Target, a WYL domain-containing protein from Bacteria candidate phyla: MGWHTEINTMFRLGKSDPTNDQLSVGKIFSTTKSNIRIYPVDIAIFLLAENWTVLGYCTIRRSEMKGSAMTLDVEVLSLFSKDESKMFTTRMKEALTITKEFPPQI

Starting antibody Fv: VH: EVQLQQSGAELVRAGSSVKMSCKASGYTYTSNGMNWVKQRPGQGLEWIGYINLNNGDTKYNEKFKGKTTLTVDKSSSTAYMQLRSLTSEDSAVYFCARLGRTSLRDRKEYWGQGTTLTVSS VL: DISMTQGTSSLSARLGDRVTISCRASQDVRKVVNWYQQKPDGTVSLLIYYASSLASGVPSRFSGSGSGTDYSLTISTLEQEDIATYFCQQRWGLPETFGGGTKLEIK

The two are predicted to dock like this:
């Protein structure tokens, strides 16, 4: 007997979050997620675009749960060049296909 | 301990170009970007643009896109801003600013002393 | 462009007073707001980032608050070295924009 805890090692931008052009190293923004998940606080995780492109690294600076939603403060830690993004996106999608996280289900 | 040293004041003729510098000294652990800001006499601050110091990627305020070029020499830790086709509207103090930190909890911004540009007709 | 309006361009207060400087954005800037101090000698420093977080080495008498379109900077107990011009900045939208500044003077 045991339990499963899902810890997100990735943060994916939503439609109301900054666009790729709005991102810069050190930017902090808030977002609301409708699903409750565990994000590691002050730990570097991947920053993904809405279309699953790997953009760089971010961290969750604050995580609050209210009712069925959660609010996250996200800080951009590093941003990849175009070539780096292509390489990381290819490798990330290969791994996420195995875990069934990509392609996303409807 | 981190300092941004900007190049000295410039007096230039209208219609010409100028290139000013911003050199980082001291150790900076996490910041990869440099912002440039304009301040005209008696006016507020205006964001010009941003450059990623590692790869040279830039973002510009659209107002300045035809006026400015931001570049970086990574080996000397020096960022540059070139202003072209100078007019009296370009007379201002120009600042560079960079995020500096050694940890997530240690957040500072470092600003250069400013470069005064005077454009004469 | 997102405009940032500081309603007061100049403000006088006495030492020890509580001072509040306001800043309004033309649209929701999602708390992505910084506050800067520019001393009379032209030196600029970051006071507050992300609406309410204190930058390193900034005295605790400074605080920031706000959300949506309305933001403020508060100095709980005004000191002589706080004579400066204060600017808000939004970094949510492009271009990033600053308020017009509030010059703070001692009566």
């Amino acid at each position: 007997m045991g339990w499963h805890t899902e810890i997100n090692t990735m943060f994916r931008l939503g439609k109301s979050d900054p666009t790729n052009d709005q991102l810069s190293v050190g930017k902090i923004f808030s977002t609301t997620k409708s699903n409750i998940r565990i994000y590691p606080v002050d730990i570097a995780i991947f920053l993904l675009a809405e279309n699953w492109t790997v953009l760089g690294y971010c961290t969750i600076r604050r995580s609050e749960m209210k009712g069925s939603a959660m609010t996250l403060d996200v800080e951009v830690l590093s941003l990849f060049s175009k070539d780096e993004s292509k390489m990381f996106t290819t490798r990330m999608k290969e791994a996420l296909t195995i875990t069934k996280e990509f392609p996303p289900q409807i | 301990e981190v300092q941004l040293q900007q190049s000295g004041a410039e007096l230039v003729r209208a219609g010409s170009s100028v290139k000013m510098s911003c050199k980082a000294s001291g150790y900076t652990y996490t910041s990869n970007g440099m912002n440039w800001v304009k301040q005209r006499p008696g006016q507020g601050l205006e964001w010009i643009g941003y450059i990623n110091l590692n790869n040279g990627d830039t973002k510009y305020n659209e107002k300045f896109k035809g006026k400015t070029t931001l570049t970086v020499d990574k080996s000397s830790s020096t960022a540059y801003m070139q202003l072209r086709s100078l007019t009296s509207e370009d007379s201002a103090v120009y600042f560079c600013a960079r995020l500096g930190r050694t940890s997530l909890r240690d957040r500072k911004e470092y600003w250069g002393q400013g470069t005064t540009l005077t454009v004469s007709s | 462009d997102i405009s940032m309006t500081q309603g007061t361009s100049s403000l006088s207060a006495r030492l020890g007073d509580r001072v509040t400087i306001s800043c309004r954005a033309s649209q929701d800037v999602r708390k992505v707001v910084n506050w800067y101090q520019q001393k009379p000698d032209g030196t600029v420093s970051l006071l507050i980032y992300y609406a309410s977080s204190l930058a390193s080495g900034v005295p605790s008498r400074f605080s920031g608050s706000g959300s949506g379109t309305d933001y403020s900077l508060t100095i709980s107990t005004l000191e002589q070295e706080d004579i400066a011009t204060y600017f808000c900045q939004q970094r949510w939208g492009l271009p990033e924009t600053f308020g017009g500044g509030t010059k703070l003077e001692i009566k």

The site centres on the target's G26–T31 strand and neighbouring strand residues T59, R61, R62, D73 and E75. Beside these lie a short helix, N20–Q22, and its flanking loops. Binder residues are marked HC (heavy chain) or LC (light chain) and numbered sequentially along each chain; unmarked residues belong to the target.

None of these binders has been made or assayed, so all structures and binding effects are computed. Each mutant is built on and compared with the working design, the best one up to that point.

## Mutant 1: LC G93L

LC G93L, in CDR-L3, is predicted to strengthen binding. Glycine only grazes Q22 in the target helix, whereas leucine packs against it, probably filling unused space. The backbone hydrogen bond to Q22 also passes from LC W92 to LC L94. This mutant becomes the working design.

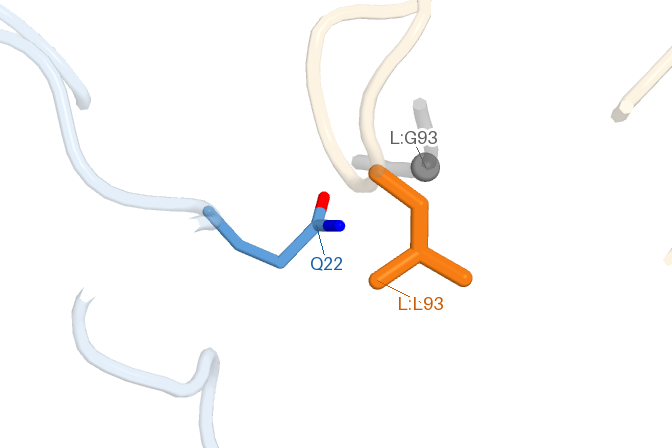
LC G93L beside target Q22, with the old side chain in gray, the new one in orange and target residues in blue. The close-ups each come from a single predicted structure, whose polar contacts are dashed; the text goes by what most predictions agree on, which may be fewer bonds.

## Mutant 2: LC V32T

With LC V32T in CDR-L1, predicted binding is improved. Valine rests against F29; threonine, similar in shape but bearing a hydroxyl, instead hydrogen-bonds to the backbone of I28. A small polar group seems to suit this strand. LC R30 also gains a hydrogen bond to S16. The substitution is kept.

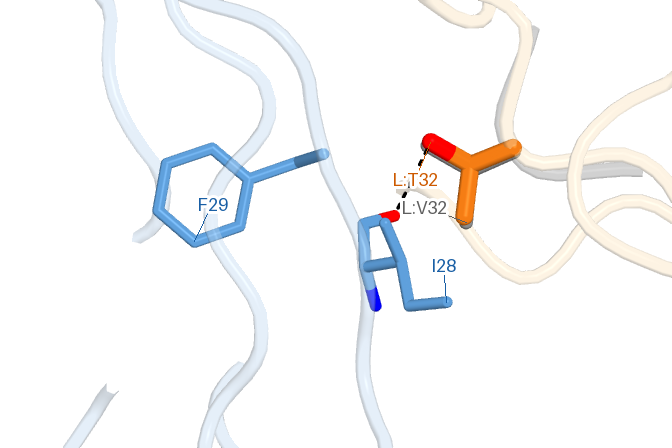
LC V32T with target I28 and F29.

## Mutant 3: HC L104P

HC L104P, in CDR-H3, leaves predicted binding about the same. Proline retains the backbone hydrogen bond to R61 but gives up leucine's packing on D42 and R61. HC R105 now lies against D42, which may compensate. Leucine stays.

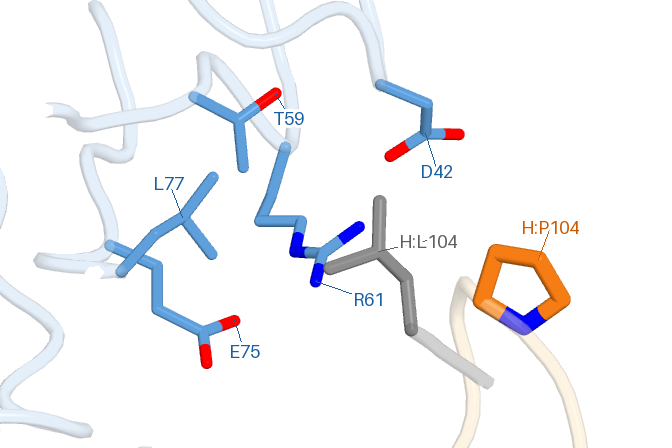
HC L104P with target D42, T59, R61, E75 and L77.

## Mutant 4: LC L94V

Predicted binding is essentially unchanged by LC L94V in CDR-L3. Both residues pack on Q22 and hydrogen-bond to it through their backbone, so leucine's extra carbon appears to add little. The working design is unaltered.

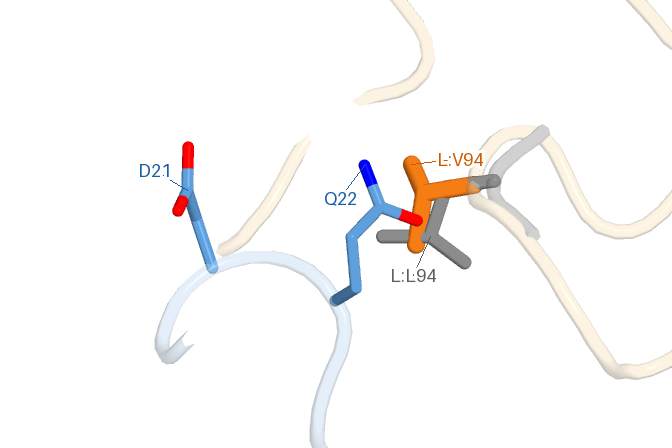
LC L94V near target D21 and Q22.

## Mutant 5: HC N55R

HC N55R, in CDR-H2, makes little difference to predicted binding. Asparagine only brushes S81, while the longer arginine reaches the backbone of L79 with a hydrogen bond. Meanwhile HC Y50 loses its packing on S24 and LC R30 its bond to S16, possibly cancelling the gain. Asparagine is retained.

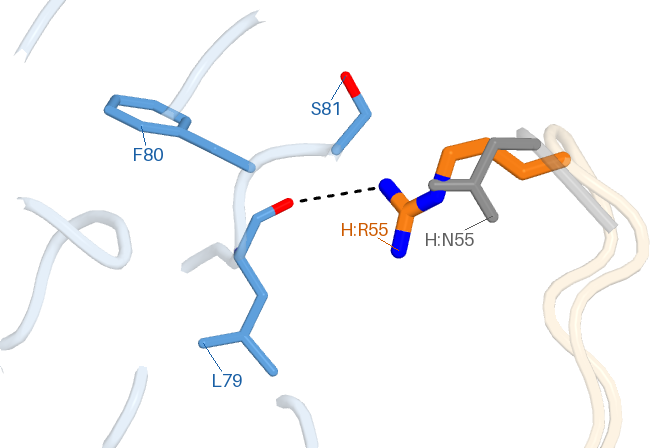
HC N55R with target L79, F80 and S81.

## Mutant 6: HC R105D

With HC R105D in CDR-H3, predicted binding holds level. Arginine has no lasting contact with the target, and aspartate forms a salt bridge with R61. The pair may earn little because charged groups must shed water to meet. The substitution is not adopted.

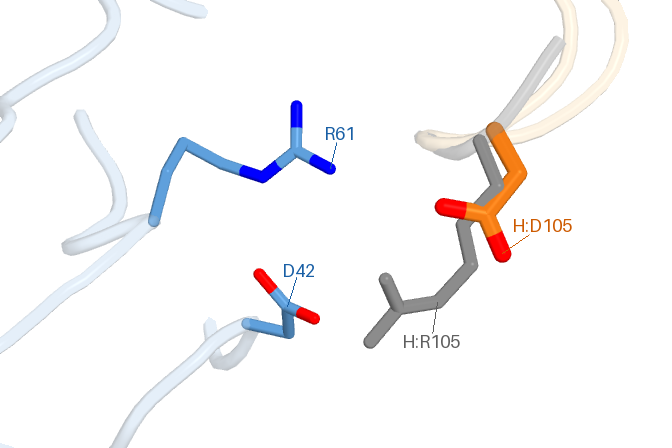
HC R105D near target D42 and R61.

## Mutant 7: LC L93G

LC L93G restores the starting glycine and is predicted to weaken binding. Packing on Q22 fades to a marginal contact, and the backbone hydrogen bond returns from LC L94 to LC W92. This mirrors mutant 1, suggesting that leucine still helps with LC T32 present. Leucine remains.

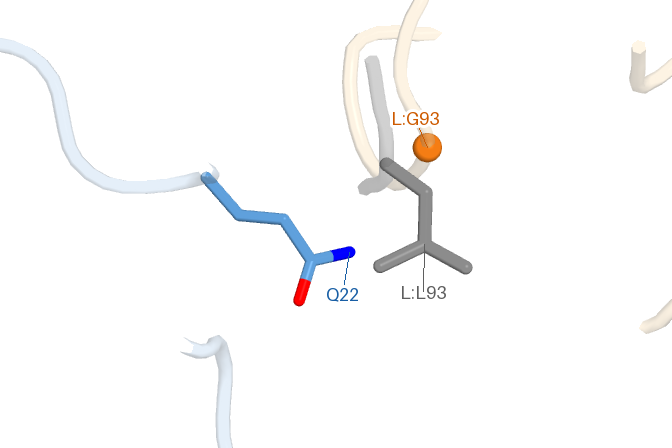
LC L93G beside target Q22.

## Mutant 8: HC R107K

HC R107K, in CDR-H3, is predicted to impair binding. Lysine preserves the salt bridge with E75 and the hydrogen bond to the G26 backbone, but not the packing on I28. Arginine's broad, flat guanidinium group therefore seems to matter beyond its charge. LC R30 also loses its bond to S16, though that happens in neutral mutants too. Arginine stays.

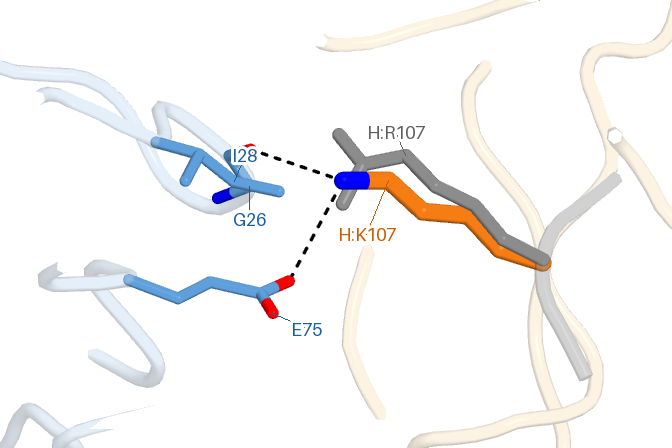
HC R107K with target G26, I28 and E75.

## Mutant 9: HC R105K

Predicted binding is much the same after HC R105K. Neither residue engages the target steadily, and with aspartate also neutral, this position looks indifferent to the sign of its charge. The working design stands.

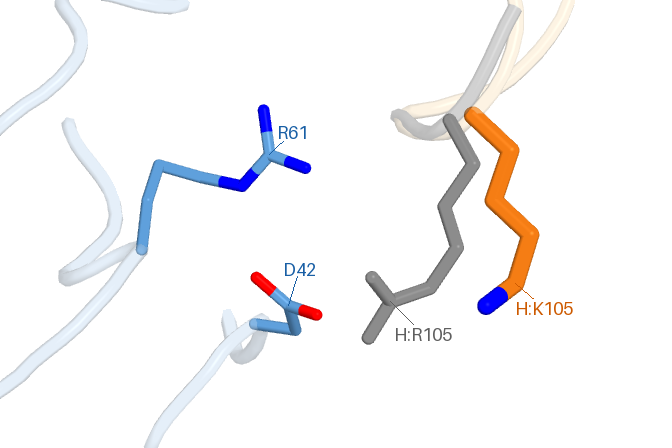
HC R105K near target D42 and R61.

## Mutant 10: HC L104R

HC L104R has no clear effect on predicted binding. Arginine makes only glancing contact with D42 and R61, losing leucine's packing and backbone hydrogen bond. The surroundings rearrange: HC T102 bonds to R61 through its backbone, HC Y50 and HC N55 gain contacts, and HC R101 leaves both its E75 salt bridge and its like-charged neighbour R61. These shifts may balance out. Leucine is kept.

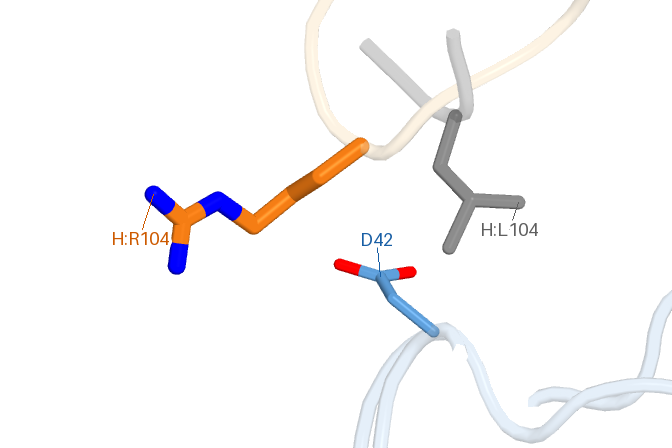
HC L104R near target D42, with the old binder laid onto the new pose.

## Mutant 11: LC L94F

LC L94F is predicted to improve binding. Phenylalanine keeps leucine's packing and backbone hydrogen bond at Q22 and also reaches L23, while HC Y50 gains a hydrogen bond to the V25 backbone. The ring probably helps by covering hydrophobic surface that neither leucine nor valine reaches. This is the new working design.

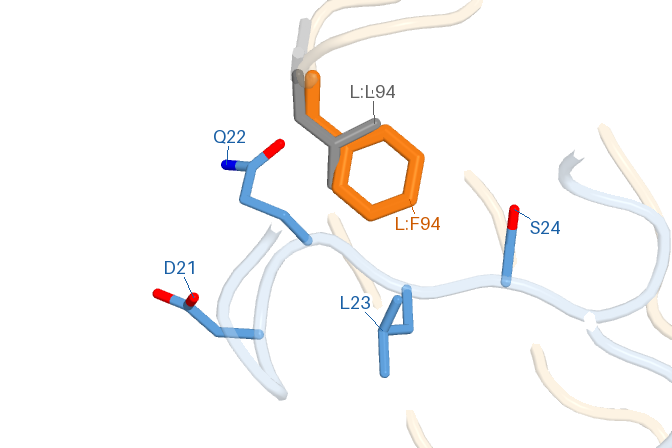
LC L94F with target D21, Q22, L23 and S24.

## Mutant 12: LC L93G

Repeated alongside LC F94, LC L93G is predicted to weaken binding greatly. Glycine abandons Q22 and only skims K27. HC Y50 loses its hold on S24 and V25, and new hydrogen bonds from HC K59 and HC T102 do not make up the loss. Flexible glycine may leave CDR-L3 less able to seat the neighbouring ring. Leucine is retained.

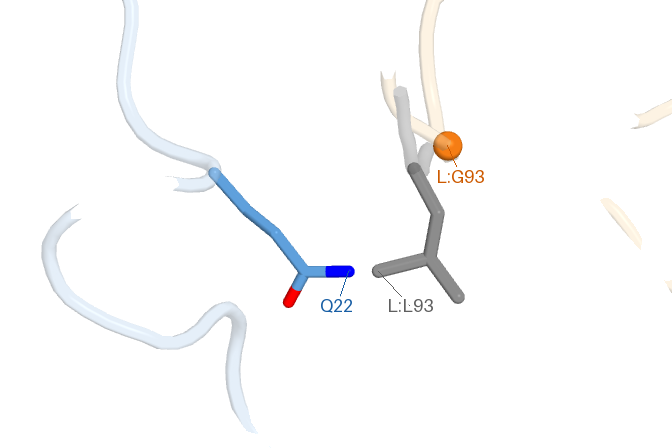
LC L93G near target Q22.

## Mutant 13: LC W92S

Predicted binding is reduced by LC W92S in CDR-L3. Serine keeps the backbone hydrogen bond to K27 but cannot replace tryptophan's packing on P18 and F29. LC R30 also loses its D17 salt bridge and a bond to S30, and LC T32 its bond to I28, suggesting that the large ring supports CDR-L1 as well. Tryptophan stays.

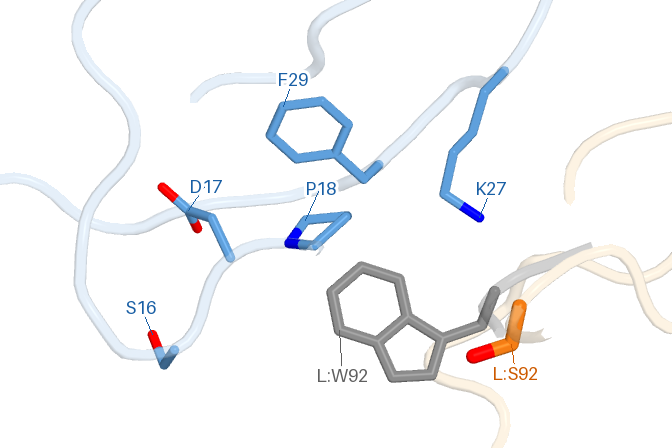
LC W92S with target S16, D17, P18, K27 and F29.

## Mutant 14: HC Y50I

HC Y50I, in CDR-H2, leaves predicted binding roughly unchanged. Tyrosine packs on S24 and hydrogen-bonds to the V25 backbone, whereas isoleucine hardly reaches S24. The contacts do not explain why this loss is tolerated. The substitution is not carried forward.

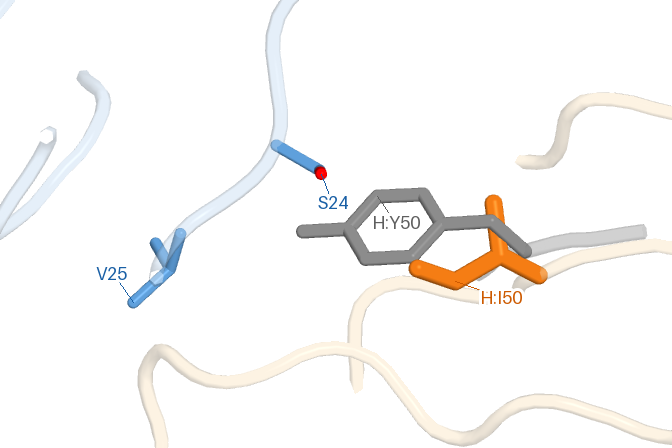
HC Y50I with target S24 and V25.

## Mutant 15: LC T32R

LC T32R is predicted to impair binding severely. Arginine still hydrogen-bonds to the I28 backbone and adds packing on K27 and I28, but brings a positive charge close to K27. Repulsion and crowding are likely causes, and the disturbance spreads: HC R101 loses its E75 salt bridge and HC L104 its packing on T59. Threonine remains.

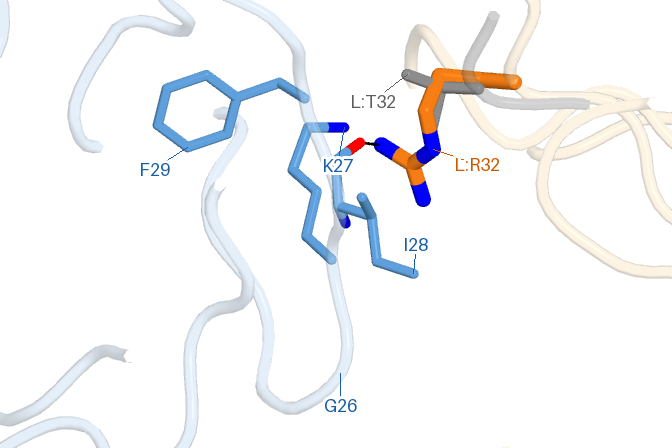
LC T32R with target G26, K27, I28 and F29.

## What the target wants

The best design overall is mutant 11, which combines LC G93L, V32T and L94F. It is predicted to bind far better than the starting Fv, although confidence in its modelled interface is moderate.

Final design: VH: EVQLQQSGAELVRAGSSVKMSCKASGYTYTSNGMNWVKQRPGQGLEWIGYINLNNGDTKYNEKFKGKTTLTVDKSSSTAYMQLRSLTSEDSAVYFCARLGRTSLRDRKEYWGQGTTLTVSS VL: DISMTQGTSSLSARLGDRVTISCRASQDVRKTVNWYQQKPDGTVSLLIYYASSLASGVPSRFSGSGSGTDYSLTISTLEQEDIATYFCQQRWLFPETFGGGTKLEIK

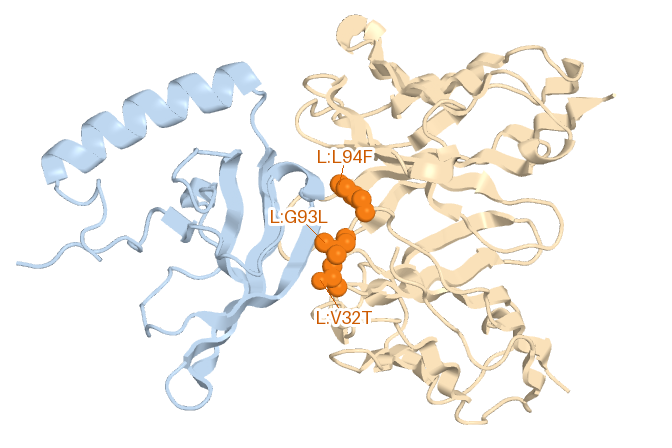
The final complex, with the target in pale blue, the binder in pale orange and side chains that differ from the start as orange spheres.

The predictions favor large hydrophobic side chains along CDR-L3: LC W92 against P18 and F29, LC L93 against Q22, and LC F94 extending to L23. Along the central strand, they favor a small hydroxyl side chain at LC 32 to bond with the I28 backbone, and arginine at HC 107 to pair with E75 while packing on I28. HC 50, 55, 104 and 105 tolerate the substitutions tried, and new polar contacts from HC 55 or 105 bring no predicted gain. The choices to avoid are glycine at LC 93, a small residue at LC 92, lysine at HC 107, and a bulky positive side chain at LC 32, next to K27.